Mutating a minibinder against a YCII-related protein

The target is the YCII-related domain-containing protein of Basidiobolus meristosporus CBS 931.73.

Target sequence: MNCFRIRAISSVKSISRSATTKGFSSSSAAHKQYLVIAKDFIDAEAISRRLATREVHLDRCRELYKQNKILVVGALRSDDSDYGKMLGSCHIYEAKNVEEVKKIISQDPYIDARVWEDVKIIPLKLVDLSEDAQ

Starting binder: DSVSERAYLRSVAEALKEILEREGPSSRDEVRILSRLLEELENVPEDSPDFRRIKRMIQAMANDFI

Structure prediction before any mutation:
């Protein structure tokens, strides 16, 4: 049994302005973006489980990236020094709805390995700043 | 702060050492450094400058494995 929690946060106002498109949203009507903040378990061995599972986790993230299902993958750190402690993960997913994101998260190797304890999902609206965005 | 910092750092350094040992001779220096840091970690007070140095070294090495 996996000891993790997933919480979806209600809608967040998006900023739709960009330097290249006035009022244009970077998301399509069929695809939405979600910010995910995952907190690691706090026991002494959680970091060991994270490090041991890292390669499998990143391989899966690369496959999701090829499928345009994940846009950003990163670690949360206690501070921005070179010595920051790893506290969790920050991902941006692209999906049709929050239920798709919950499914993707539930299948992440960091769940079964007991790396992630608590996961928040926050709806986003990303602004497209590329020169080709019109 | 529910876990001692020493226990956390021990877990980090041991996990890094195991990963680097599997990489073979190319990571020999890093393995040697981690072995020395683990030994020192168990022998210095948590409120000492030596502990802070060991902490920084272990955490800096861990940040290569985000």
């Amino acid at each position: 049994m996996n000891c993790f929690r997933i919480r979806a946060i209600s809608s967040v106002k998006s900023i739709s302005r960009s330097a290249t498109t006035k009022g244009f949203s970077s998301s399509s009507a069929a695809h939405k973006q979600y910010l995910v903040i995952a907190k690691d378990f706090i026991d002494a061995e959680a970091i060991s489980r994270r490090l041991a599972t890292r390669e499998v986790h990143l391989d899966r993230c690369r496959e999701l990236y090829k499928q345009n299902k994940i846009l950003v993958v990163g670690a949360l750190r206690s501070d921005d020094s070179d010595y920051g402690k790893m506290l969790g993960s920050c991902h941006i997913y692209e999906a049709k709805n929050v239920e798709e994101v919950k499914k993707i998260i539930s299948q992440d190797p960091y769940i079964d390995a007991r790396v992630w304890e608590d996961v928040k999902i926050i709806p986003l609206k990303l602004v497209d700043l590329s020169e080709d965005a019109q | 702060d529910s876990v001692s910092e020493r226990a956390y750092l021990r877990s980090v350094a041991e996990a890094l050492k195991e990963i680097l040992e599997r990489e073979g001779p190319s990571s020999r220096d890093e393995v040697r450094i981690l072995s020395r840091l683990l030994e020192e970690l168990e022998n210095v007070p948590e409120d000492s400058p030596d502990f802070r140095r060991i902490k920084r070294m272990i955490q800096a090495m861990a940040n290569d494995f985000i």

All structures and binding changes here are computational predictions, not measurements.

1. Q: Would you keep the binder variant Tyr8Ile + Arg56Glu + Phe65Leu or drop it? A: Drop it; predicted binding suffers badly, and the starting design remains the baseline. There, Tyr8 lies against target Ile47 and Lys85, Arg56 against target Tyr83, and Phe65 against target Arg54. The variant cannot be placed reliably, so blaming the lost aromatic rings is only a guess.

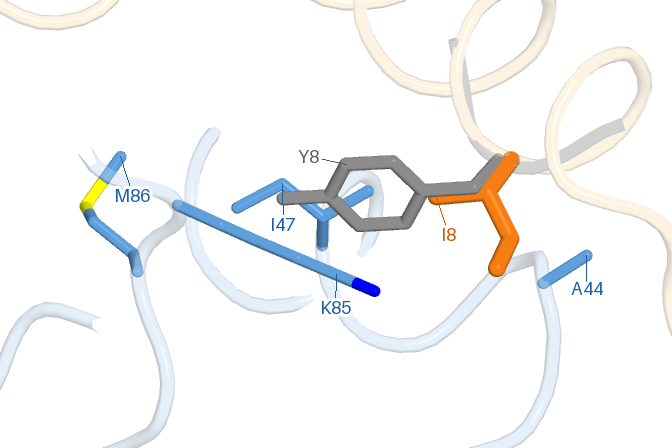
Tyr8Ile overlaid on the earlier pose near target Ile47 and Lys85, with the old side chain gray, the new one orange and target residues blue. Each close-up shows one of several predicted models, with close polar atoms joined by dashes; the text follows the consensus of the predictions, so the two can differ.

2. Q: Could you check whether Tyr8Glu + Lys55Arg + Gln59Met gives the target a stronger partner than the baseline? A: Yes, a far stronger one is predicted, and it becomes the baseline. Glu8 trades tyrosine's packing for contact with target Ala44 and a salt bridge to target Lys85. Met59 loses glutamine's hydrogen bond to the target's Tyr83 backbone but rests against both Tyr83 and Lys85. Binder position 55 has no stable contact before or after, so charge pairing and nonpolar packing are the likelier causes, though neither is isolated.

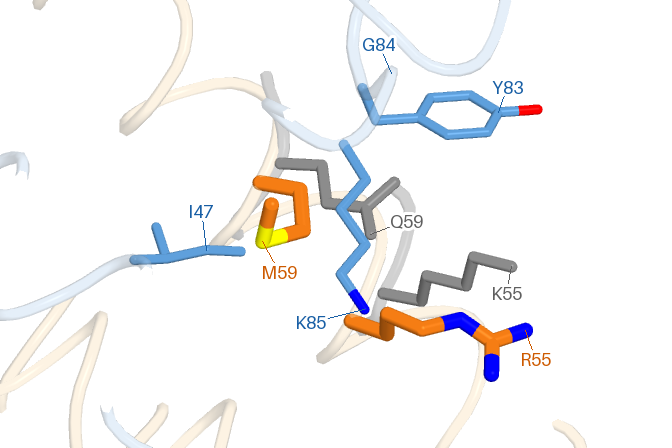
Gln59Met and Lys55Arg, shown with target Tyr83 and Lys85.

3. Q: Is Ser11Glu + Ala15Ile + Ile66Phe a stronger binder? A: No, it is predicted to be much weaker. In the baseline, Ser11 hydrogen-bonds to target Ser48, Ala15 fits against target Ser48 and Leu51, and Ile66 meets target Ala75, Arg77 and Met86. Every replacement is larger, which suggests crowding, but no dependable pose emerges to show it.

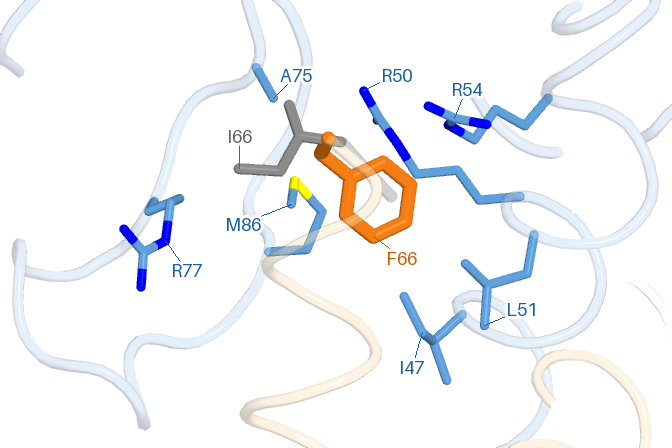
Ile66Phe with target Arg54, Ala75, Arg77 and Met86.

4. Q: Should we keep Arg56His + Asn63Ser + Asp64Val or drop it? A: Drop it; computed binding falls steeply, and its placement is uncertain. Baseline Arg56 leans on target Tyr83, Asp64 only grazes target Arg54, and Asn63 hydrogen-bonds to the target's Arg77 and the backbone of its Asp82 and Gly84. Serine may be too short to bridge those partners.

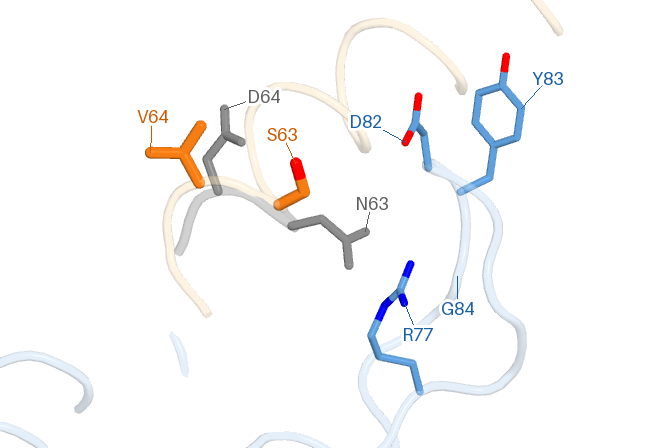
Asn63Ser and Asp64Val with target Arg77, Asp82 and Gly84.

5. Q: Does Leu16Thr + Arg56Val + Asn63Val give the target a stronger partner? A: No, the model expects a far weaker one and finds no convincing pose. Threonine offers less nonpolar surface where Leu16 meets target Leu51, and Val56 has less reach toward target Tyr83. Valine also lacks Asn63's hydrogen-bonding amide, so any of these mutations could contribute.

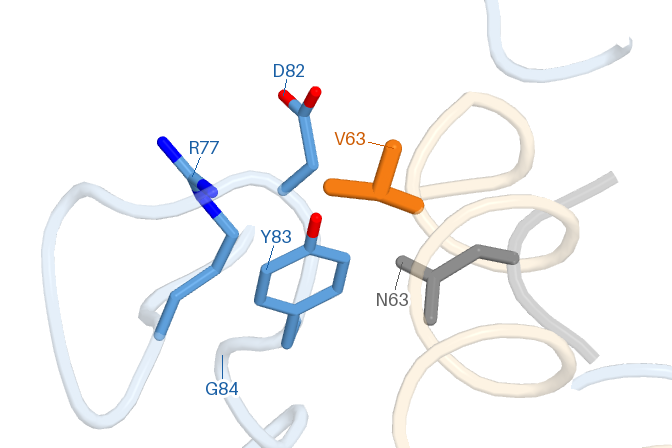
Asn63Val with target Arg77, Asp82, Tyr83 and Gly84.

6. Q: Is Ala15Gly + Leu20His + Ile66Phe a stronger binder? A: No, it is modelled as much weaker, with no trustworthy pose. Glycine removes the methyl group facing target Ser48 and Leu51 and may loosen the binder's first helix. Phenylalanine may fit poorly in Ile66's place by target Met86, while Leu20 has no lasting target contact to lose.

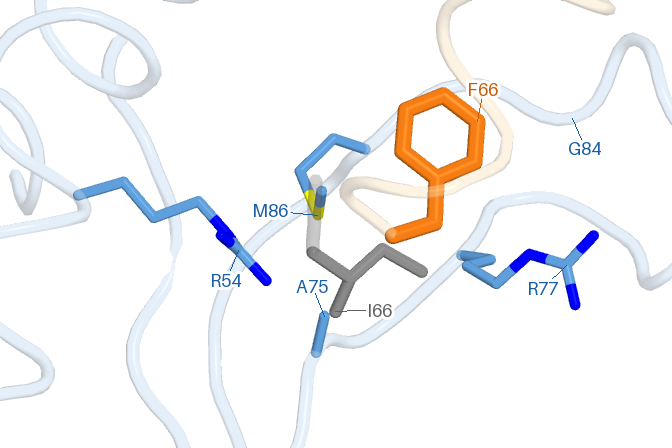
Ile66Phe with target Ala75, Arg77, Gly84 and Met86.

7. Q: Would you keep Phe65Leu + Ile66Phe or drop it? A: Drop it; predicted binding suffers greatly. Leu65 still touches target Arg54, but the backbone hydrogen bond made by Phe65 is gone. Phe66 also lies against that arginine, abandoning target Ala75, Arg77 and Met86, and binder Ala15 loses target Leu51. Hydrophobic character alone apparently does not keep this tail seated.

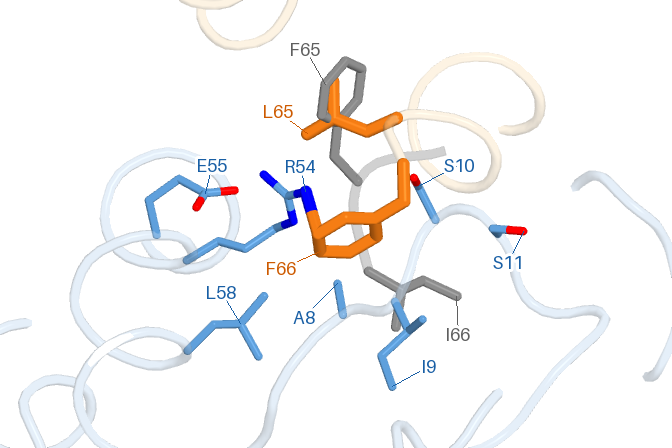
Ile66Phe and Phe65Leu with target Arg54, Glu55 and Leu58, the old binder overlaid on the new pose.

8. Q: Can you tell whether Ile19Val + Met59Glu + Phe65Tyr makes a stronger partner? A: It makes a far weaker one in the prediction, with its position unresolved. Valine shortens the side chain touching target Leu51, and tyrosine adds a hydroxyl to the ring beside target Arg54. Glu59 puts a charge where methionine covers target Tyr83 and Lys85, possibly a poor trade despite the nearby lysine.

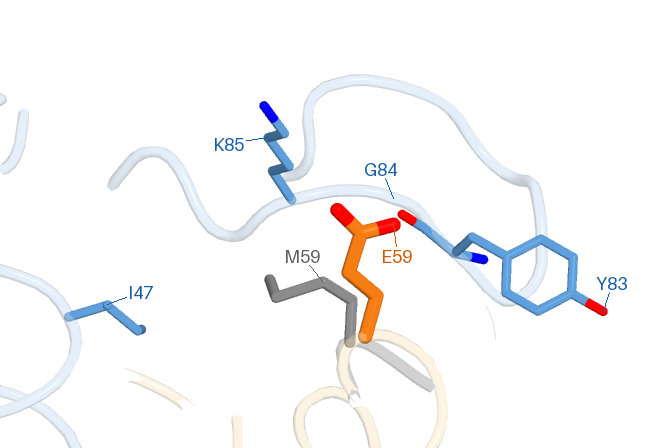
Met59Glu with target Ile47, Tyr83 and Lys85.

9. Q: Is Ile19Leu + Phe65Leu + Ile66Leu a stronger binder? A: No, its computed binding is much weaker. In the baseline, Ile19 meets target Leu51, Phe65 target Arg54, and Ile66 the patch around target Met86. The mutations are all nonpolar, so shape probably matters, although the new contacts cannot be established.

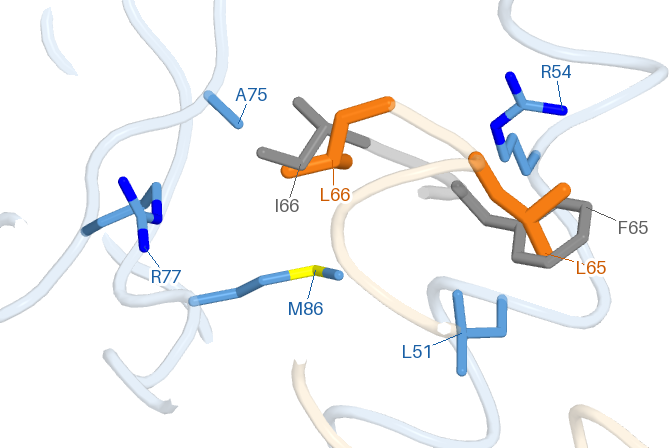
Ile66Leu and Phe65Leu with target Leu51, Arg54 and Met86.

10. Q: Do we keep Leu16Trp + Ile66Tyr or drop it? A: Drop it; binding is expected to suffer heavily. Bulky rings replace the aliphatic side chains lying against target Leu51 and against target Ala75, Arg77 and Met86. They may overfill these sites, but there is no reliable pose to inspect.

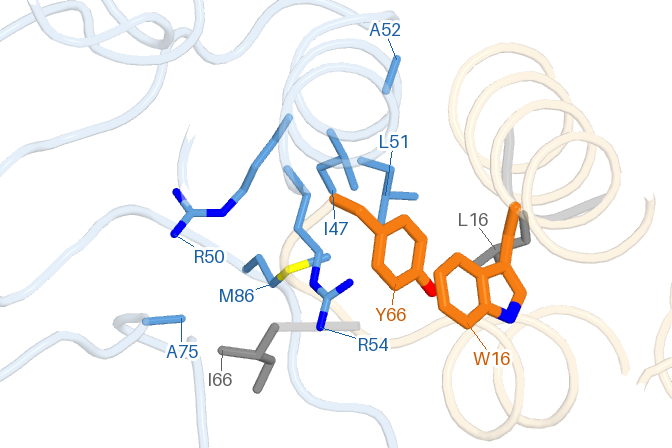
Ile66Tyr and Leu16Trp overlaid on the earlier pose, with target Leu51, Ala75 and Met86.

11. Q: Would Ala62Gly + Asn63Asp + Phe65Tyr give the target a stronger partner? A: No, a far weaker one is predicted, without a settled pose. Unlike Asn63, aspartate has no side-chain hydrogen-bond donor, and it would bring negative charge near target Asp82. Ala62 only brushes target Leu51 and Met86, though glycine could weaken its helix, and Tyr65 could disturb the fit at target Arg54.

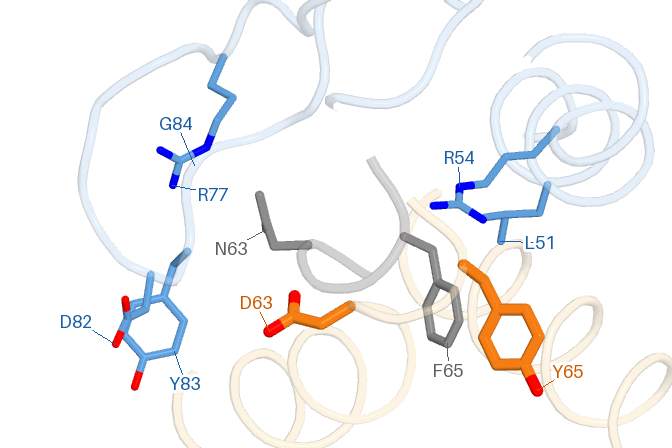
Phe65Tyr and Asn63Asp with target Arg54, Asp82 and Gly84.

12. Q: Is Glu8Asp + Ala15Ser + Arg22Glu a stronger binder? A: No, it is modelled as much weaker. The shorter Asp8 may miss the salt bridge to target Lys85, Ser15 would put a hydroxyl beside nonpolar target Leu51, and Glu22 might repel target Glu55, which Arg22 just skims. With the variant's placement in doubt, these remain inferences.

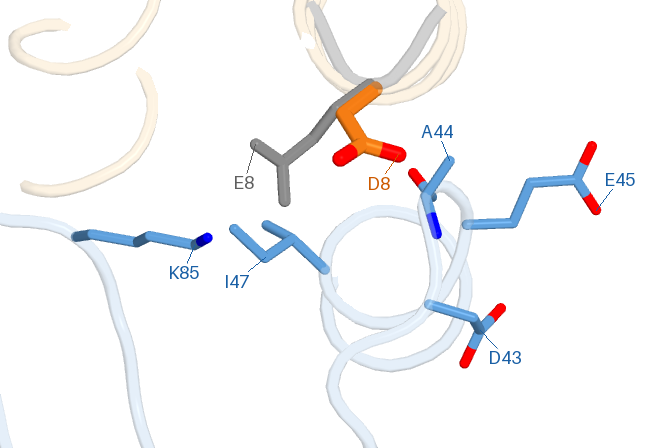
Glu8Asp overlaid on the earlier pose, with target Ala44 and Lys85.

13. Q: Would you keep Arg56Asn + Ile66Pro or drop it? A: Keep it; predicted binding improves, and both mutations join the baseline. Asn56 rests on target Tyr83 as arginine does. Pro66 gives up isoleucine's contacts with target Ala75, Arg77 and Met86, and its backbone hydrogen-bonds to target Arg54. Proline's rigidity may steady the tail for that bond, but this round cannot divide the credit.

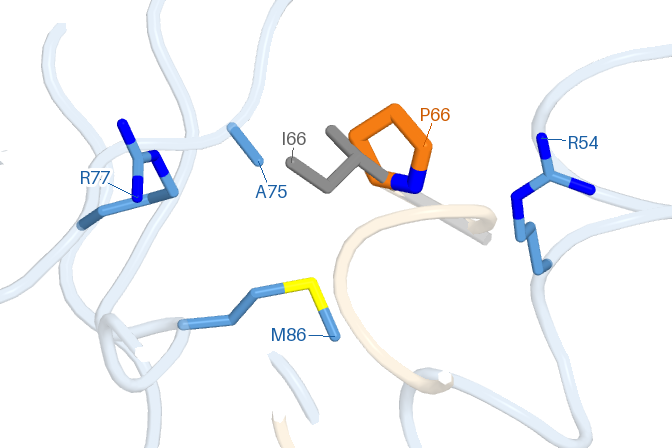
Ile66Pro with target Arg54, Ala75, Arg77 and Met86.

14. Q: Could you check whether Val3Met + Glu8Gln + Ala60Gln makes a stronger partner than this baseline? A: It is computed to be far weaker. Met3 reaches target Glu45 where valine has no stable contact, and position 60 moves from target Tyr83 to target Asp82. Neutral Gln8 forfeits the salt bridge to target Lys85. The binder shifts, and its Val12, Ala15 and Met59 lose target Ile47, Ser48 and Tyr83 respectively, which probably outweighs the gains.

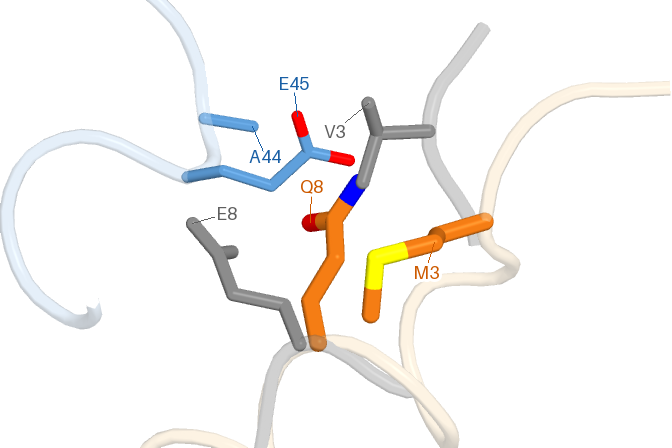
Glu8Gln and Val3Met with target Ala44 and Glu45, the old binder overlaid on the new pose.

15. Q: Is Glu8Tyr + Phe65Leu a stronger binder? A: No, the prediction is much weaker binding. Tyr8 exchanges the salt bridge for packing against the target's Ile47 and Lys85 and a hydrogen bond to its Met86 backbone. Leu65 loses Phe65's hold on target Arg54, while binder Leu16 and Met59 part from target Leu51 and Lys85 respectively. Either mutation could be responsible.

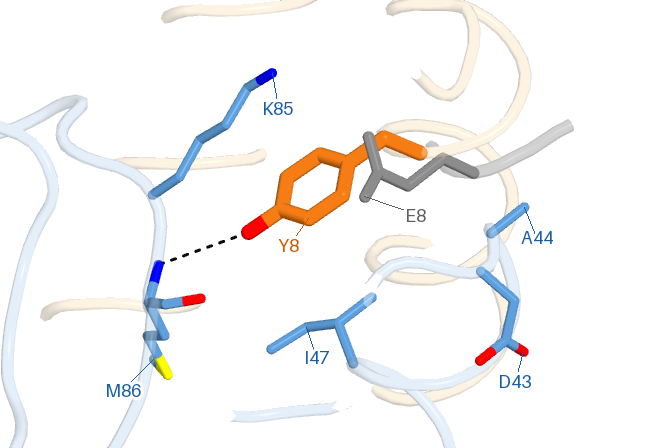
Glu8Tyr with target Ile47, Lys85 and Met86.

16. Q: Should we keep Ala15His + Asn63Tyr or drop it? A: Drop it; modelled binding declines sharply. His15 keeps target Leu51 but swaps target Ser48 for Ala52. Tyr63 spreads over target Ile47, Gly84, Lys85 and Met86, sacrificing asparagine's hydrogen bonds to the target backbone. The binder also loses its Glu8 salt bridge and packing at Val12 and Met59, suggesting that the added bulk displaces neighbouring contacts.

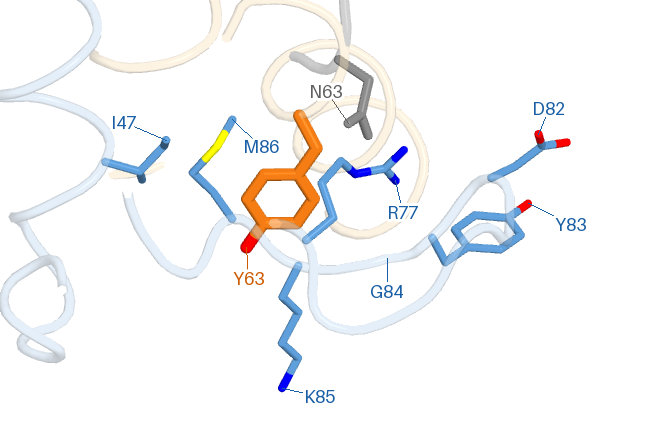
Asn63Tyr with target Ile47, Asp82, Gly84, Lys85 and Met86.

17. Q: Does Val3Ile + Glu8Asp + Ala15Thr give the target a stronger partner? A: No, a far weaker one is expected. Ile3, like valine, makes no lasting contact. Asp8 still touches target Ala44 but no longer pairs with target Lys85, so length seems to matter alongside charge. Thr15 trades target Ser48 for Ala52, and binder Met59 loses target Tyr83, either of which may add to the cost.

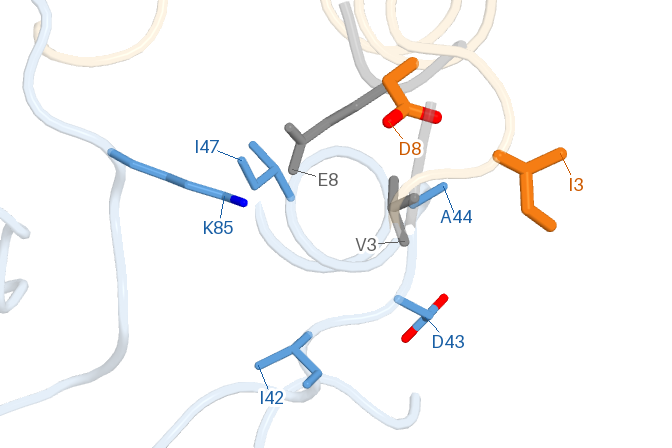
Glu8Asp and Val3Ile with target Asp43, Ala44 and Lys85.

The best design comes from round 13, carries Tyr8Glu + Lys55Arg + Arg56Asn + Gln59Met + Ile66Pro, and is predicted to bind far better than the start.

Final binder: DSVSERAELRSVAEALKEILEREGPSSRDEVRILSRLLEELENVPEDSPDFRRIRNMIMAMANDFP

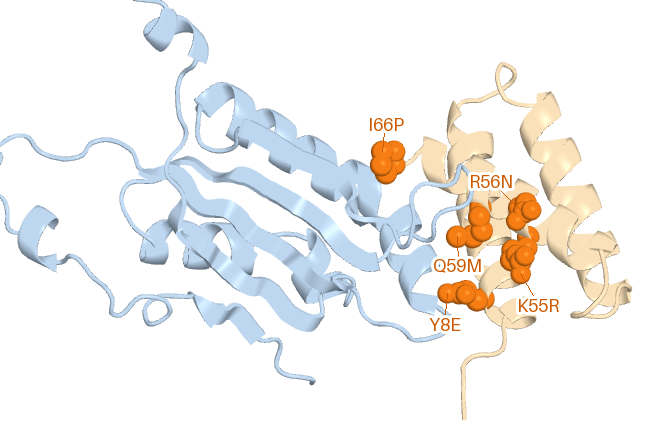
The final complex, with the target pale blue, the binder pale orange and side chains that differ from the start as orange spheres.

What does this target want from a binder? On the first helix, the predictions favor Glu8, an acid long enough to reach target Lys85, and a nonpolar face: Val12 against target Ile47, with a small Ala15 and aliphatic Leu16 and Ile19 around target Leu51. On the third helix, they favor Asn56, Met59 and Ala60 around target Tyr83, and Asn63's amide bonded to the target backbone at Asp82 and Gly84. In the tail, they favor aromatic Phe65 and rigid Pro66, whose backbones both engage target Arg54.

The predictions disfavor variants that shorten or neutralize Glu8, replace Ala15, Asn63 or Phe65, or put an aromatic ring at binder position 66. Because every round combines mutations, these cautions describe recurring patterns rather than isolated effects.